# Fitting an antibody to a helical surface of synaptotagmin

This site on synaptotagmin mixes exposed hydrophobic side chains with acidic and basic ones, spread over short helices and their adjoining loops. An antibody must cover the greasy patches while giving any polar group it buries a substitute for the water it displaces.

Target: MIKADPYVKIHLMQNGKRLKKKKTTIKKNTLNPYYNESFSFEVPFEQIQKVQVVVTVLDYDKIGKNDAIGKVFVGYNSTGAELRHWSDMLANPRRPIAQWHTLQVEEEVDAMLAVKK

Starting antibody variable domains: VH: DVQLQESGPSLVKPSQTLSLTCSVTGDSFIGSLYSWIRKFPGNRLEYMGYVSYFGLTNYNPSLKSRISITRDTSKNQYYLDLNSVTTEDTATYYCANLVIGYWGQGTLVTVSA VL: DIVLTQSPATLSVTPGNSVSLSCRASQSVRTDLHWYQQKSHESPRLLIKYASERMSGIPSRFSGSGSGTDFTLSINSVETEDFGMYFCQQDGSQPWTFGGGTKLEIK

The structures and the effect of every change are inferred from computer predictions, not measured. Numbering is sequential along each chain, without an antibody numbering scheme. Binder residues are labelled heavy-chain or light-chain, and all others belong to the target. Each candidate is made from the incumbent, the best design so far, and its changes are kept only if it improves on that design.

## Around target Thr79 and Leu83

The first candidate has serine in place of light-chain Gly92, which grazes target Thr79. The change is predicted to weaken binding greatly, and no reliable bound arrangement emerges. This loop may need a backbone shape that favors glycine, or may lack room for a side chain.

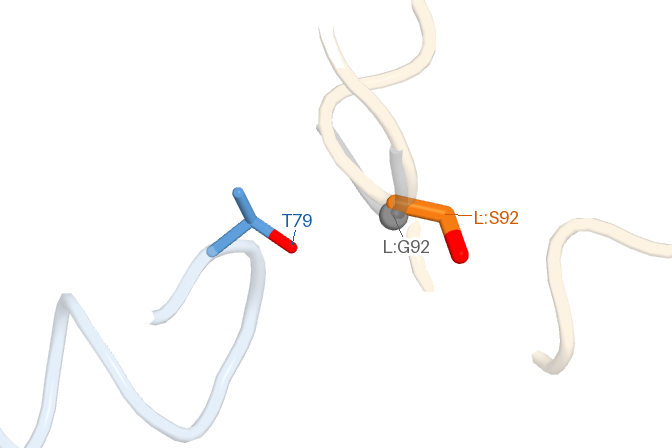
Serine in place of light-chain Gly92 near target Thr79, with the old residue gray, the new one orange and the target blue. Dashes in these pictures mark polar contacts in a single prediction; some don't hold up in repeat predictions, and the text doesn't count them.

Next come leucine in place of heavy-chain Tyr50 and asparagine in place of heavy-chain Ser52. The originals only brush target Leu83 and Gln49, respectively. This candidate is a far poorer predicted binder and cannot be placed with confidence. Such light contacts do not explain the loss.

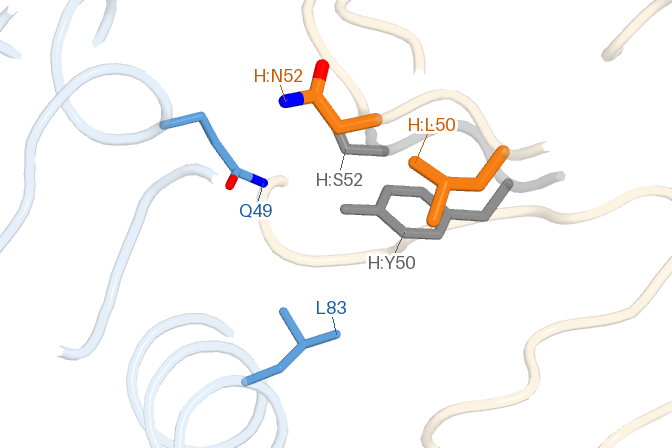
Leucine in place of heavy-chain Tyr50 and asparagine in place of heavy-chain Ser52, with target Gln49 and Leu83.

Alanine in place of heavy-chain Ser32 alters a residue with no consistent target contact. The change is predicted to be neutral and is not kept. Alanine makes no lasting contact either, which may explain the tolerance, although elsewhere light-chain Asp91 gains a salt bridge to target Arg84.

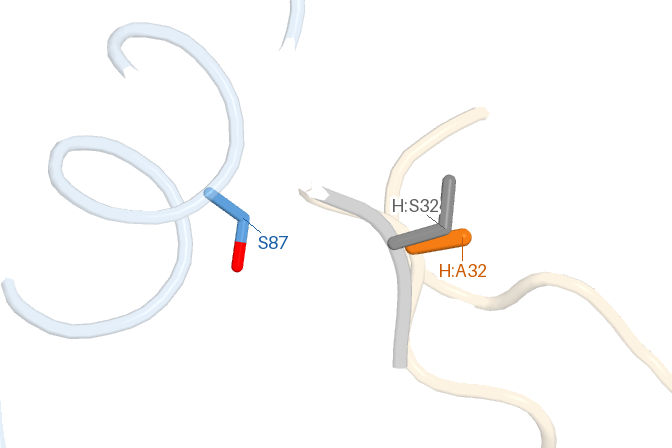
Alanine in place of heavy-chain Ser32, with target Ser87.

## The patches at target Phe45 and Glu82

One candidate combines glutamate in place of heavy-chain Phe54 with tyrosine in place of light-chain Arg30. The phenylalanine rests against target Phe45, Ile48 and Gln49, while the arginine forms a salt bridge with Glu82 and hydrogen bonds to Gln104 and the Thr102 backbone. The pair is predicted to be strongly deleterious, leaving no trustworthy model of the complex. Putting a charge on a hydrophobic patch and removing a salt bridge could each contribute.

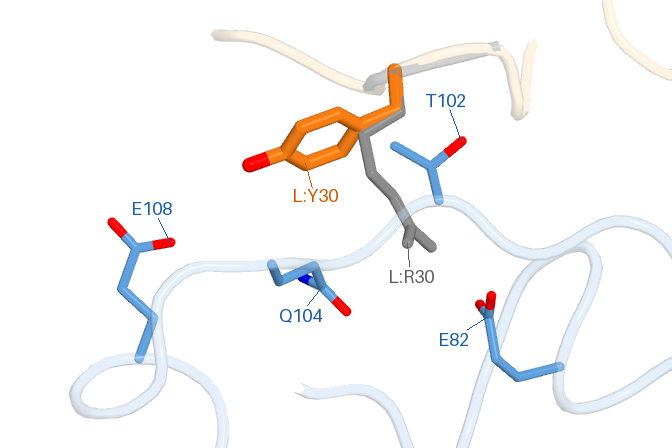
Tyrosine in place of light-chain Arg30, laid onto the incumbent's pose beside target Glu82, Thr102, Gln104 and Glu108.

Another has leucine in place of heavy-chain Ile30, isoleucine in place of heavy-chain Leu56 and arginine in place of heavy-chain Ile100. Beforehand, the first position touches target Phe45, the second Gln49 and Tyr76, and the third nothing consistently. This candidate is predicted to bind more tightly and becomes the incumbent, with all three changes. The leucine and isoleucine retain Phe45 and Tyr76, the arginine forms a salt bridge with target Asp88, and heavy-chain Phe29 now meets Ala91. The new charge pair is a plausible reason, but its effect is not isolated.

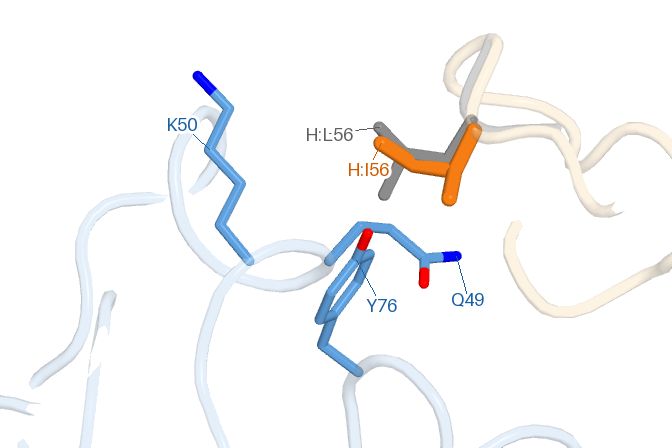
Isoleucine in place of heavy-chain Leu56, with target Gln49, Lys50 and Tyr76.

The next candidate carries alanine in place of heavy-chain Ser52, serine in place of heavy-chain Ile56 and glycine in place of light-chain Asp32. The old serine skims target Gln49 and the isoleucine leans on Tyr76; the aspartate lies against Gly80 and hydrogen bonds to the Ala81 backbone. Predicted binding is much weaker, and the binder's position is uncertain. Trimming these side chains probably sacrifices both packing and a hydrogen bond.

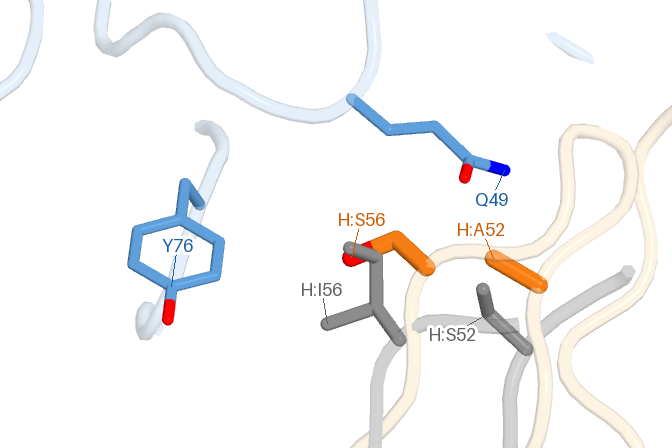
Alanine in place of heavy-chain Ser52 and serine in place of heavy-chain Ile56, with target Gln49 and Tyr76.

Serine in place of light-chain Arg30 changes only the residue that pairs with target Glu82 and contacts Thr102 and Gln104. The result is a far poorer predicted binder with no dependable placement. Serine is short and uncharged, so the loss suggests that arginine's reach, charge or both matter here.

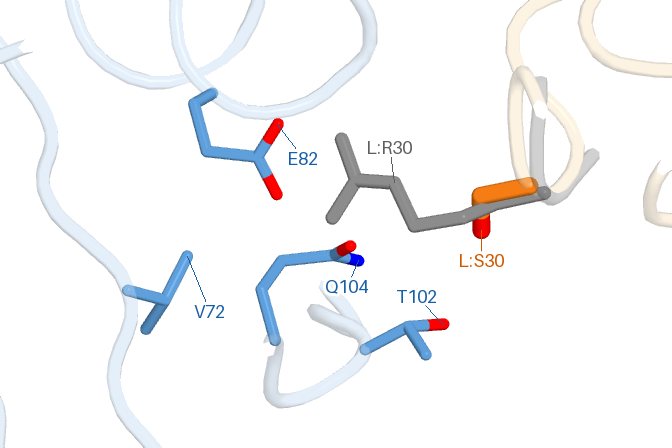
Serine in place of light-chain Arg30, with target Val72, Glu82, Thr102 and Gln104.

## The stretch from target Thr79 to Arg84

Aspartate in place of heavy-chain Leu30 comes with proline in place of light-chain Tyr50 and leucine in place of light-chain Asp91. The old leucine touches target Phe45, the tyrosine covers Ala81 and Arg84, and the aspartate shares a backbone hydrogen bond with Gly80. Together the changes are predicted to weaken binding. The backbone bond survives, but the first two positions keep only glancing contacts, so lost packing is a likely cause.

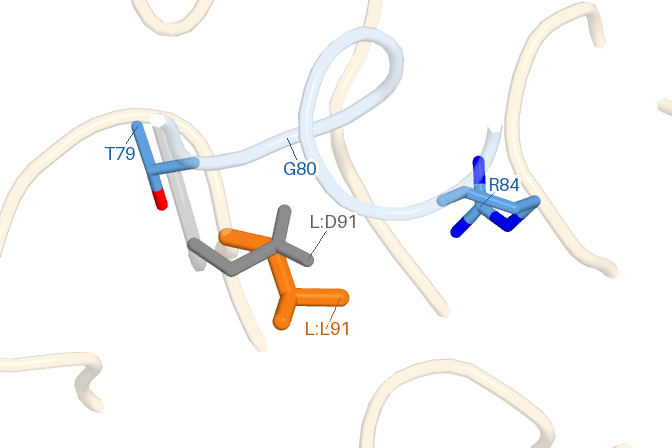
Leucine in place of light-chain Asp91, with target Thr79, Gly80 and Arg84.

A further candidate has serine in place of light-chain Asp32, phenylalanine in place of light-chain Lys49 and valine in place of light-chain Asp91. The aspartates engage target Gly80 and Ala81 between them, and the lysine just reaches Arg84. This design is predicted to bind much more weakly, with no convincing bound geometry. Losing the bond to Ala81 may contribute, though the three effects cannot be separated.

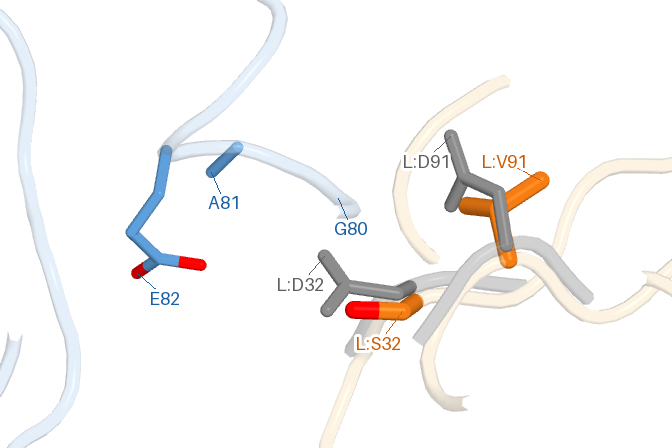
Serine in place of light-chain Asp32 and valine in place of light-chain Asp91, laid onto the incumbent's pose beside target Gly80, Ala81 and Glu82.

Phenylalanine in place of light-chain Trp96 shrinks a ring that sits against target Leu83. The change is predicted to strengthen binding and joins the incumbent. The new ring rests on target Thr79, as does light-chain Gln94, while light-chain Tyr50 reaches Gly80 and heavy-chain Ser52 hydrogen bonds to Gln49. A smaller aromatic group may let several loops settle against the target.

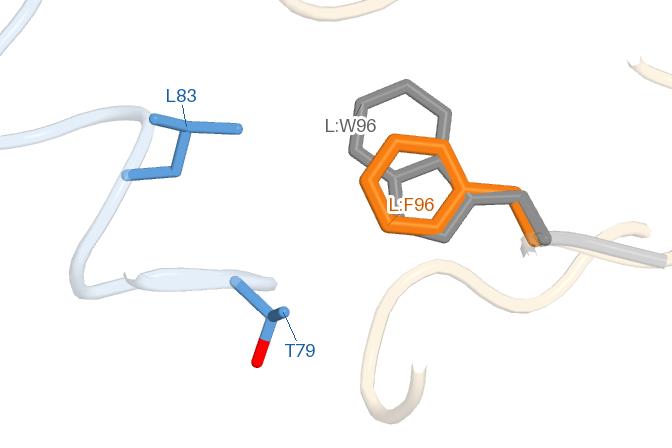
Phenylalanine in place of light-chain Trp96, with target Thr79 and Leu83.

## Target Gln49 and its surroundings

Leucine in place of heavy-chain Gly31 adds a side chain where the backbone hydrogen bonds to target Ser87. This is predicted to be deleterious. The leucine contacts target Phe45, Gln49 and Leu90, but the Ser87 bond disappears and heavy-chain Phe54 loses Ile48. In this setting, the rearrangement seems to cost more than the added packing returns.

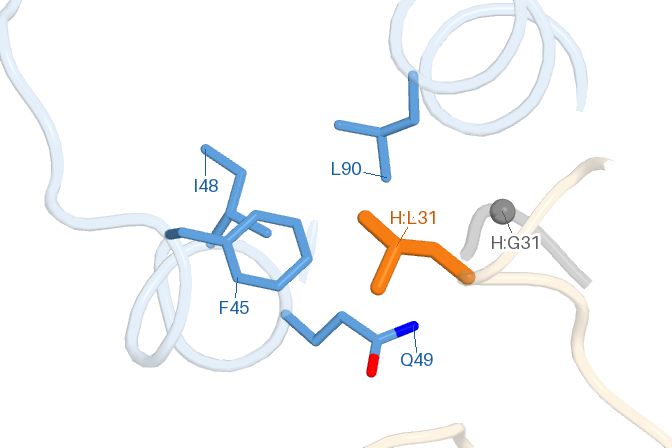
Leucine in place of heavy-chain Gly31, with the old binder laid onto the new pose beside target Phe45, Ile48, Gln49 and Leu90.

Methionine in place of heavy-chain Phe54 replaces the ring lying on target Phe45, Ile48 and Gln49. Predicted binding is about the same, so the incumbent stands. Methionine still covers Phe45 and Gln49, suggesting that a sizeable hydrophobic group serves here without being aromatic.

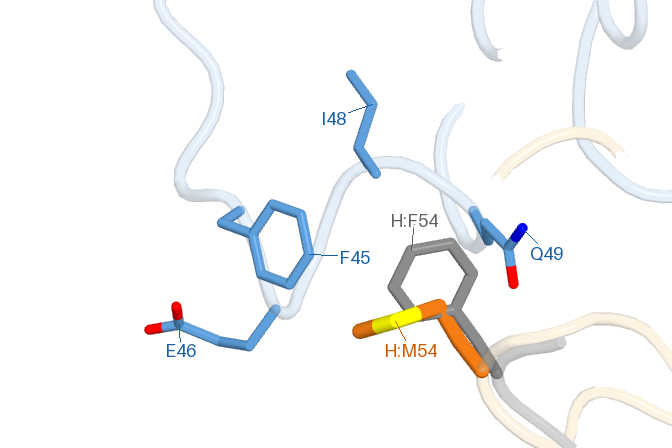
Methionine in place of heavy-chain Phe54, with target Phe45, Glu46, Ile48 and Gln49.

Next are glycine in place of heavy-chain Ser52, glycine in place of light-chain Arg30 and phenylalanine in place of light-chain Tyr50. The serine bonds to target Gln49, the arginine holds Glu82, Thr102 and Gln104, and the tyrosine covers Gly80, Ala81 and Arg84. This candidate is a poorer predicted binder. Phenylalanine preserves the ring's contacts while both glycines lose their predecessors' bonds. The missing arginine is the likeliest cause, although it is unclear why the penalty is milder than with serine there.

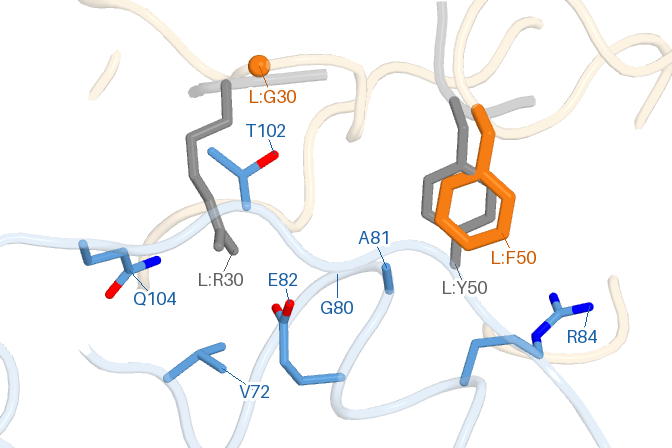
Phenylalanine in place of light-chain Tyr50 and glycine in place of light-chain Arg30, with target residues including Ala81, Glu82, Arg84 and Thr102.

Isoleucine in place of heavy-chain Leu30 is paired with glutamine in place of heavy-chain Arg100, altering the partners of target Phe45 and Asp88. The combination is predicted to weaken binding greatly. Isoleucine only grazes Phe45 and Leu90, and glutamine finds no stable partner. The lost salt bridge and looser packing could both be responsible.

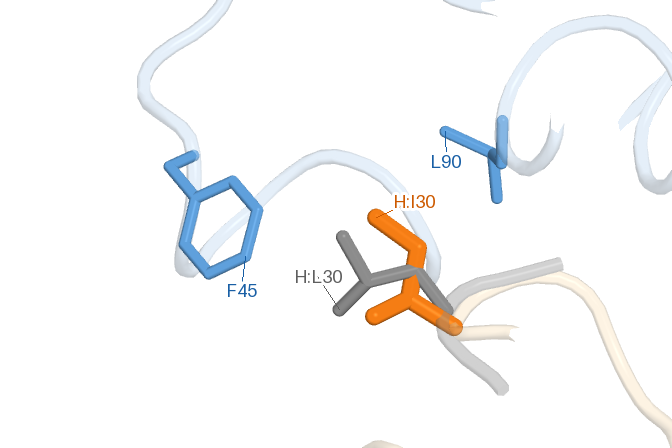
Isoleucine in place of heavy-chain Leu30, with target Phe45 and Leu90.

Phenylalanine in place of heavy-chain Ser52 puts a ring where a hydroxyl bonds to target Gln49. The predicted effect is neutral, and serine stays. The ring reaches target Leu83 and Trp86, so new packing may offset the lost side-chain bond.

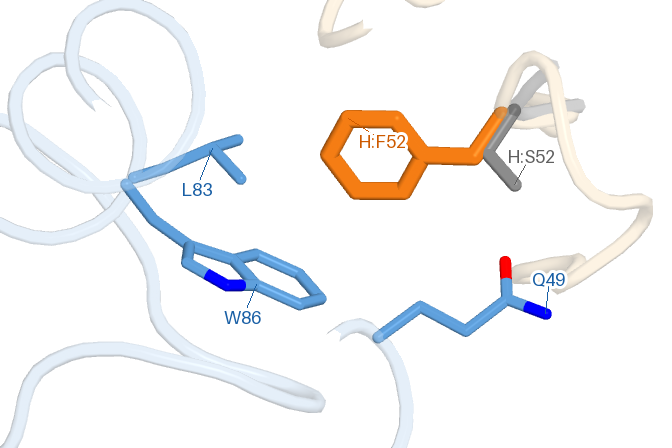
Phenylalanine in place of heavy-chain Ser52, with target Gln49, Leu83 and Trp86.

## Along the helix from target Ala81

Glutamate in place of light-chain Asp32 lengthens an acid that touches target Gly80 and bonds to the Ala81 backbone, close to the negative charge of Glu82. This candidate is predicted to bind more weakly. Glutamate makes the same contacts, so they do not explain the result; perhaps its extra length strains the fit.

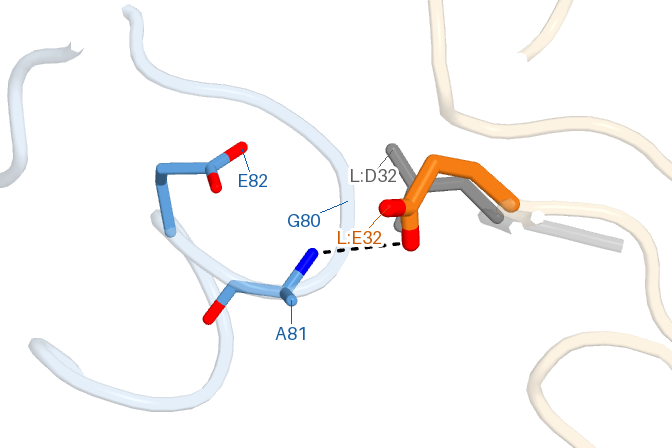
Glutamate in place of light-chain Asp32, with target Gly80, Ala81 and Glu82.

Glutamate in place of light-chain Asp32 then appears with asparagine in place of heavy-chain Ser52, changing the hydrogen-bond partners of target Ala81 and Gln49. The pair is predicted to be strongly deleterious. Both bonds persist, but light-chain Arg30 loses its packing against Thr102 and light-chain Tyr50 leaves Gly80. Since glutamate alone costs less, asparagine appears to add a penalty in this setting.

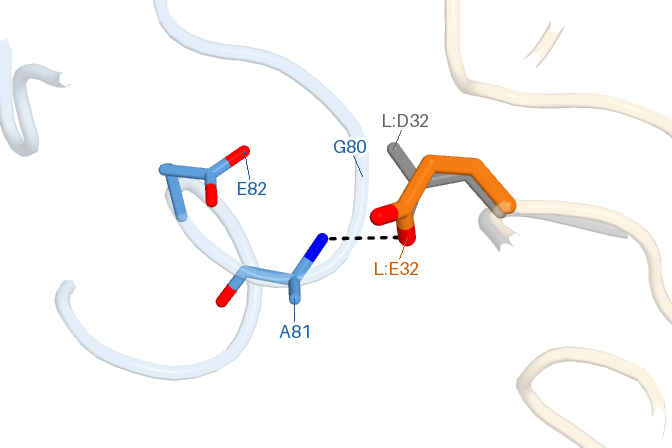
Glutamate in place of light-chain Asp32 in the paired candidate, with target Gly80, Ala81 and Glu82.

Another candidate has leucine in place of heavy-chain Gly31 and leucine in place of light-chain Tyr50. The glycine bonds to target Ser87, and the tyrosine covers Gly80, Ala81 and Arg84. This is a better predicted binder, and both changes are kept. Heavy-chain Leu31 again contacts Phe45, Gln49 and Leu90, while light-chain Leu50 retains Ala81 and Arg84. Target Arg84 gains hydrogen bonds with light-chain His34 and the backbone of heavy-chain Val99. Because the heavy-chain change alone is predicted to be deleterious, the light-chain leucine makes the difference here, perhaps by giving Arg84 room. Its effect on its own is untested.

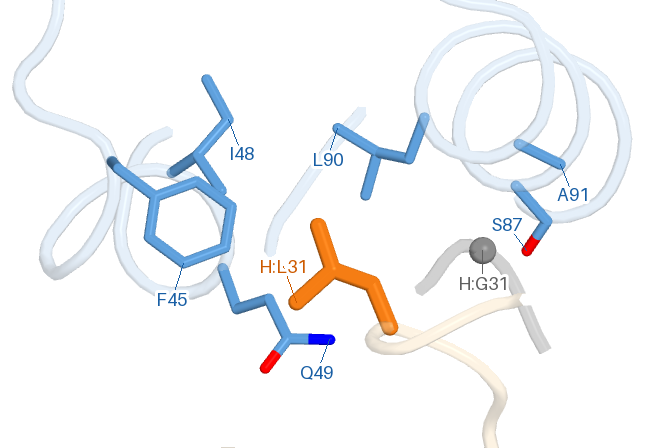
Leucine in place of heavy-chain Gly31, with target Phe45, Ile48, Gln49, Ser87, Leu90 and Ala91.

## The whole interface

That candidate is the best overall and is predicted to bind far more tightly than the starting antibody. It carries heavy-chain Leu30, Leu31, Ile56 and Arg100, along with light-chain Leu50 and Phe96.

Final design: VH: DVQLQESGPSLVKPSQTLSLTCSVTGDSFLLSLYSWIRKFPGNRLEYMGYVSYFGITNYNPSLKSRISITRDTSKNQYYLDLNSVTTEDTATYYCANLVRGYWGQGTLVTVSA VL: DIVLTQSPATLSVTPGNSVSLSCRASQSVRTDLHWYQQKSHESPRLLIKLASERMSGIPSRFSGSGSGTDFTLSINSVETEDFGMYFCQQDGSQPFTFGGGTKLEIK

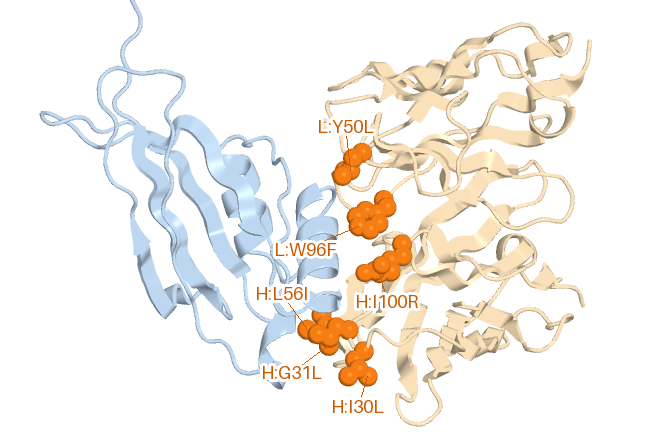
The final complex, with the target pale blue, the binder pale orange and the side chains that differ from the start as orange spheres.

The predictions favor hydrophobic cover for target Phe45, Leu90 and Tyr76. This comes from phenylalanine at heavy-chain position 54, where methionine is also tolerated, isoleucine at heavy-chain 56, and leucine at heavy-chain 31 when light-chain Leu50 accompanies it. Heavy-chain Leu30 and Arg100 are favored together, although neither keeps a steady target contact in the final model.

On the polar side, the predictions favor arginine at light-chain position 30 for target Glu82, and the short acid aspartate at light-chain 32 for the Ala81 backbone. Target Arg84 is served by light-chain His34, Leu50 and Asp91 and by heavy-chain Val99, which together supply hydrogen bonds, packing and an opposite charge. Beside target Thr79, glycine is preferred to serine at light-chain 92, and phenylalanine to tryptophan at light-chain 96.

The clearest things to avoid are removing light-chain Arg30, lengthening light-chain Asp32 and enlarging light-chain Gly92. Acids facing target Phase45 also look unfavorable, although they appear only alongside other changes.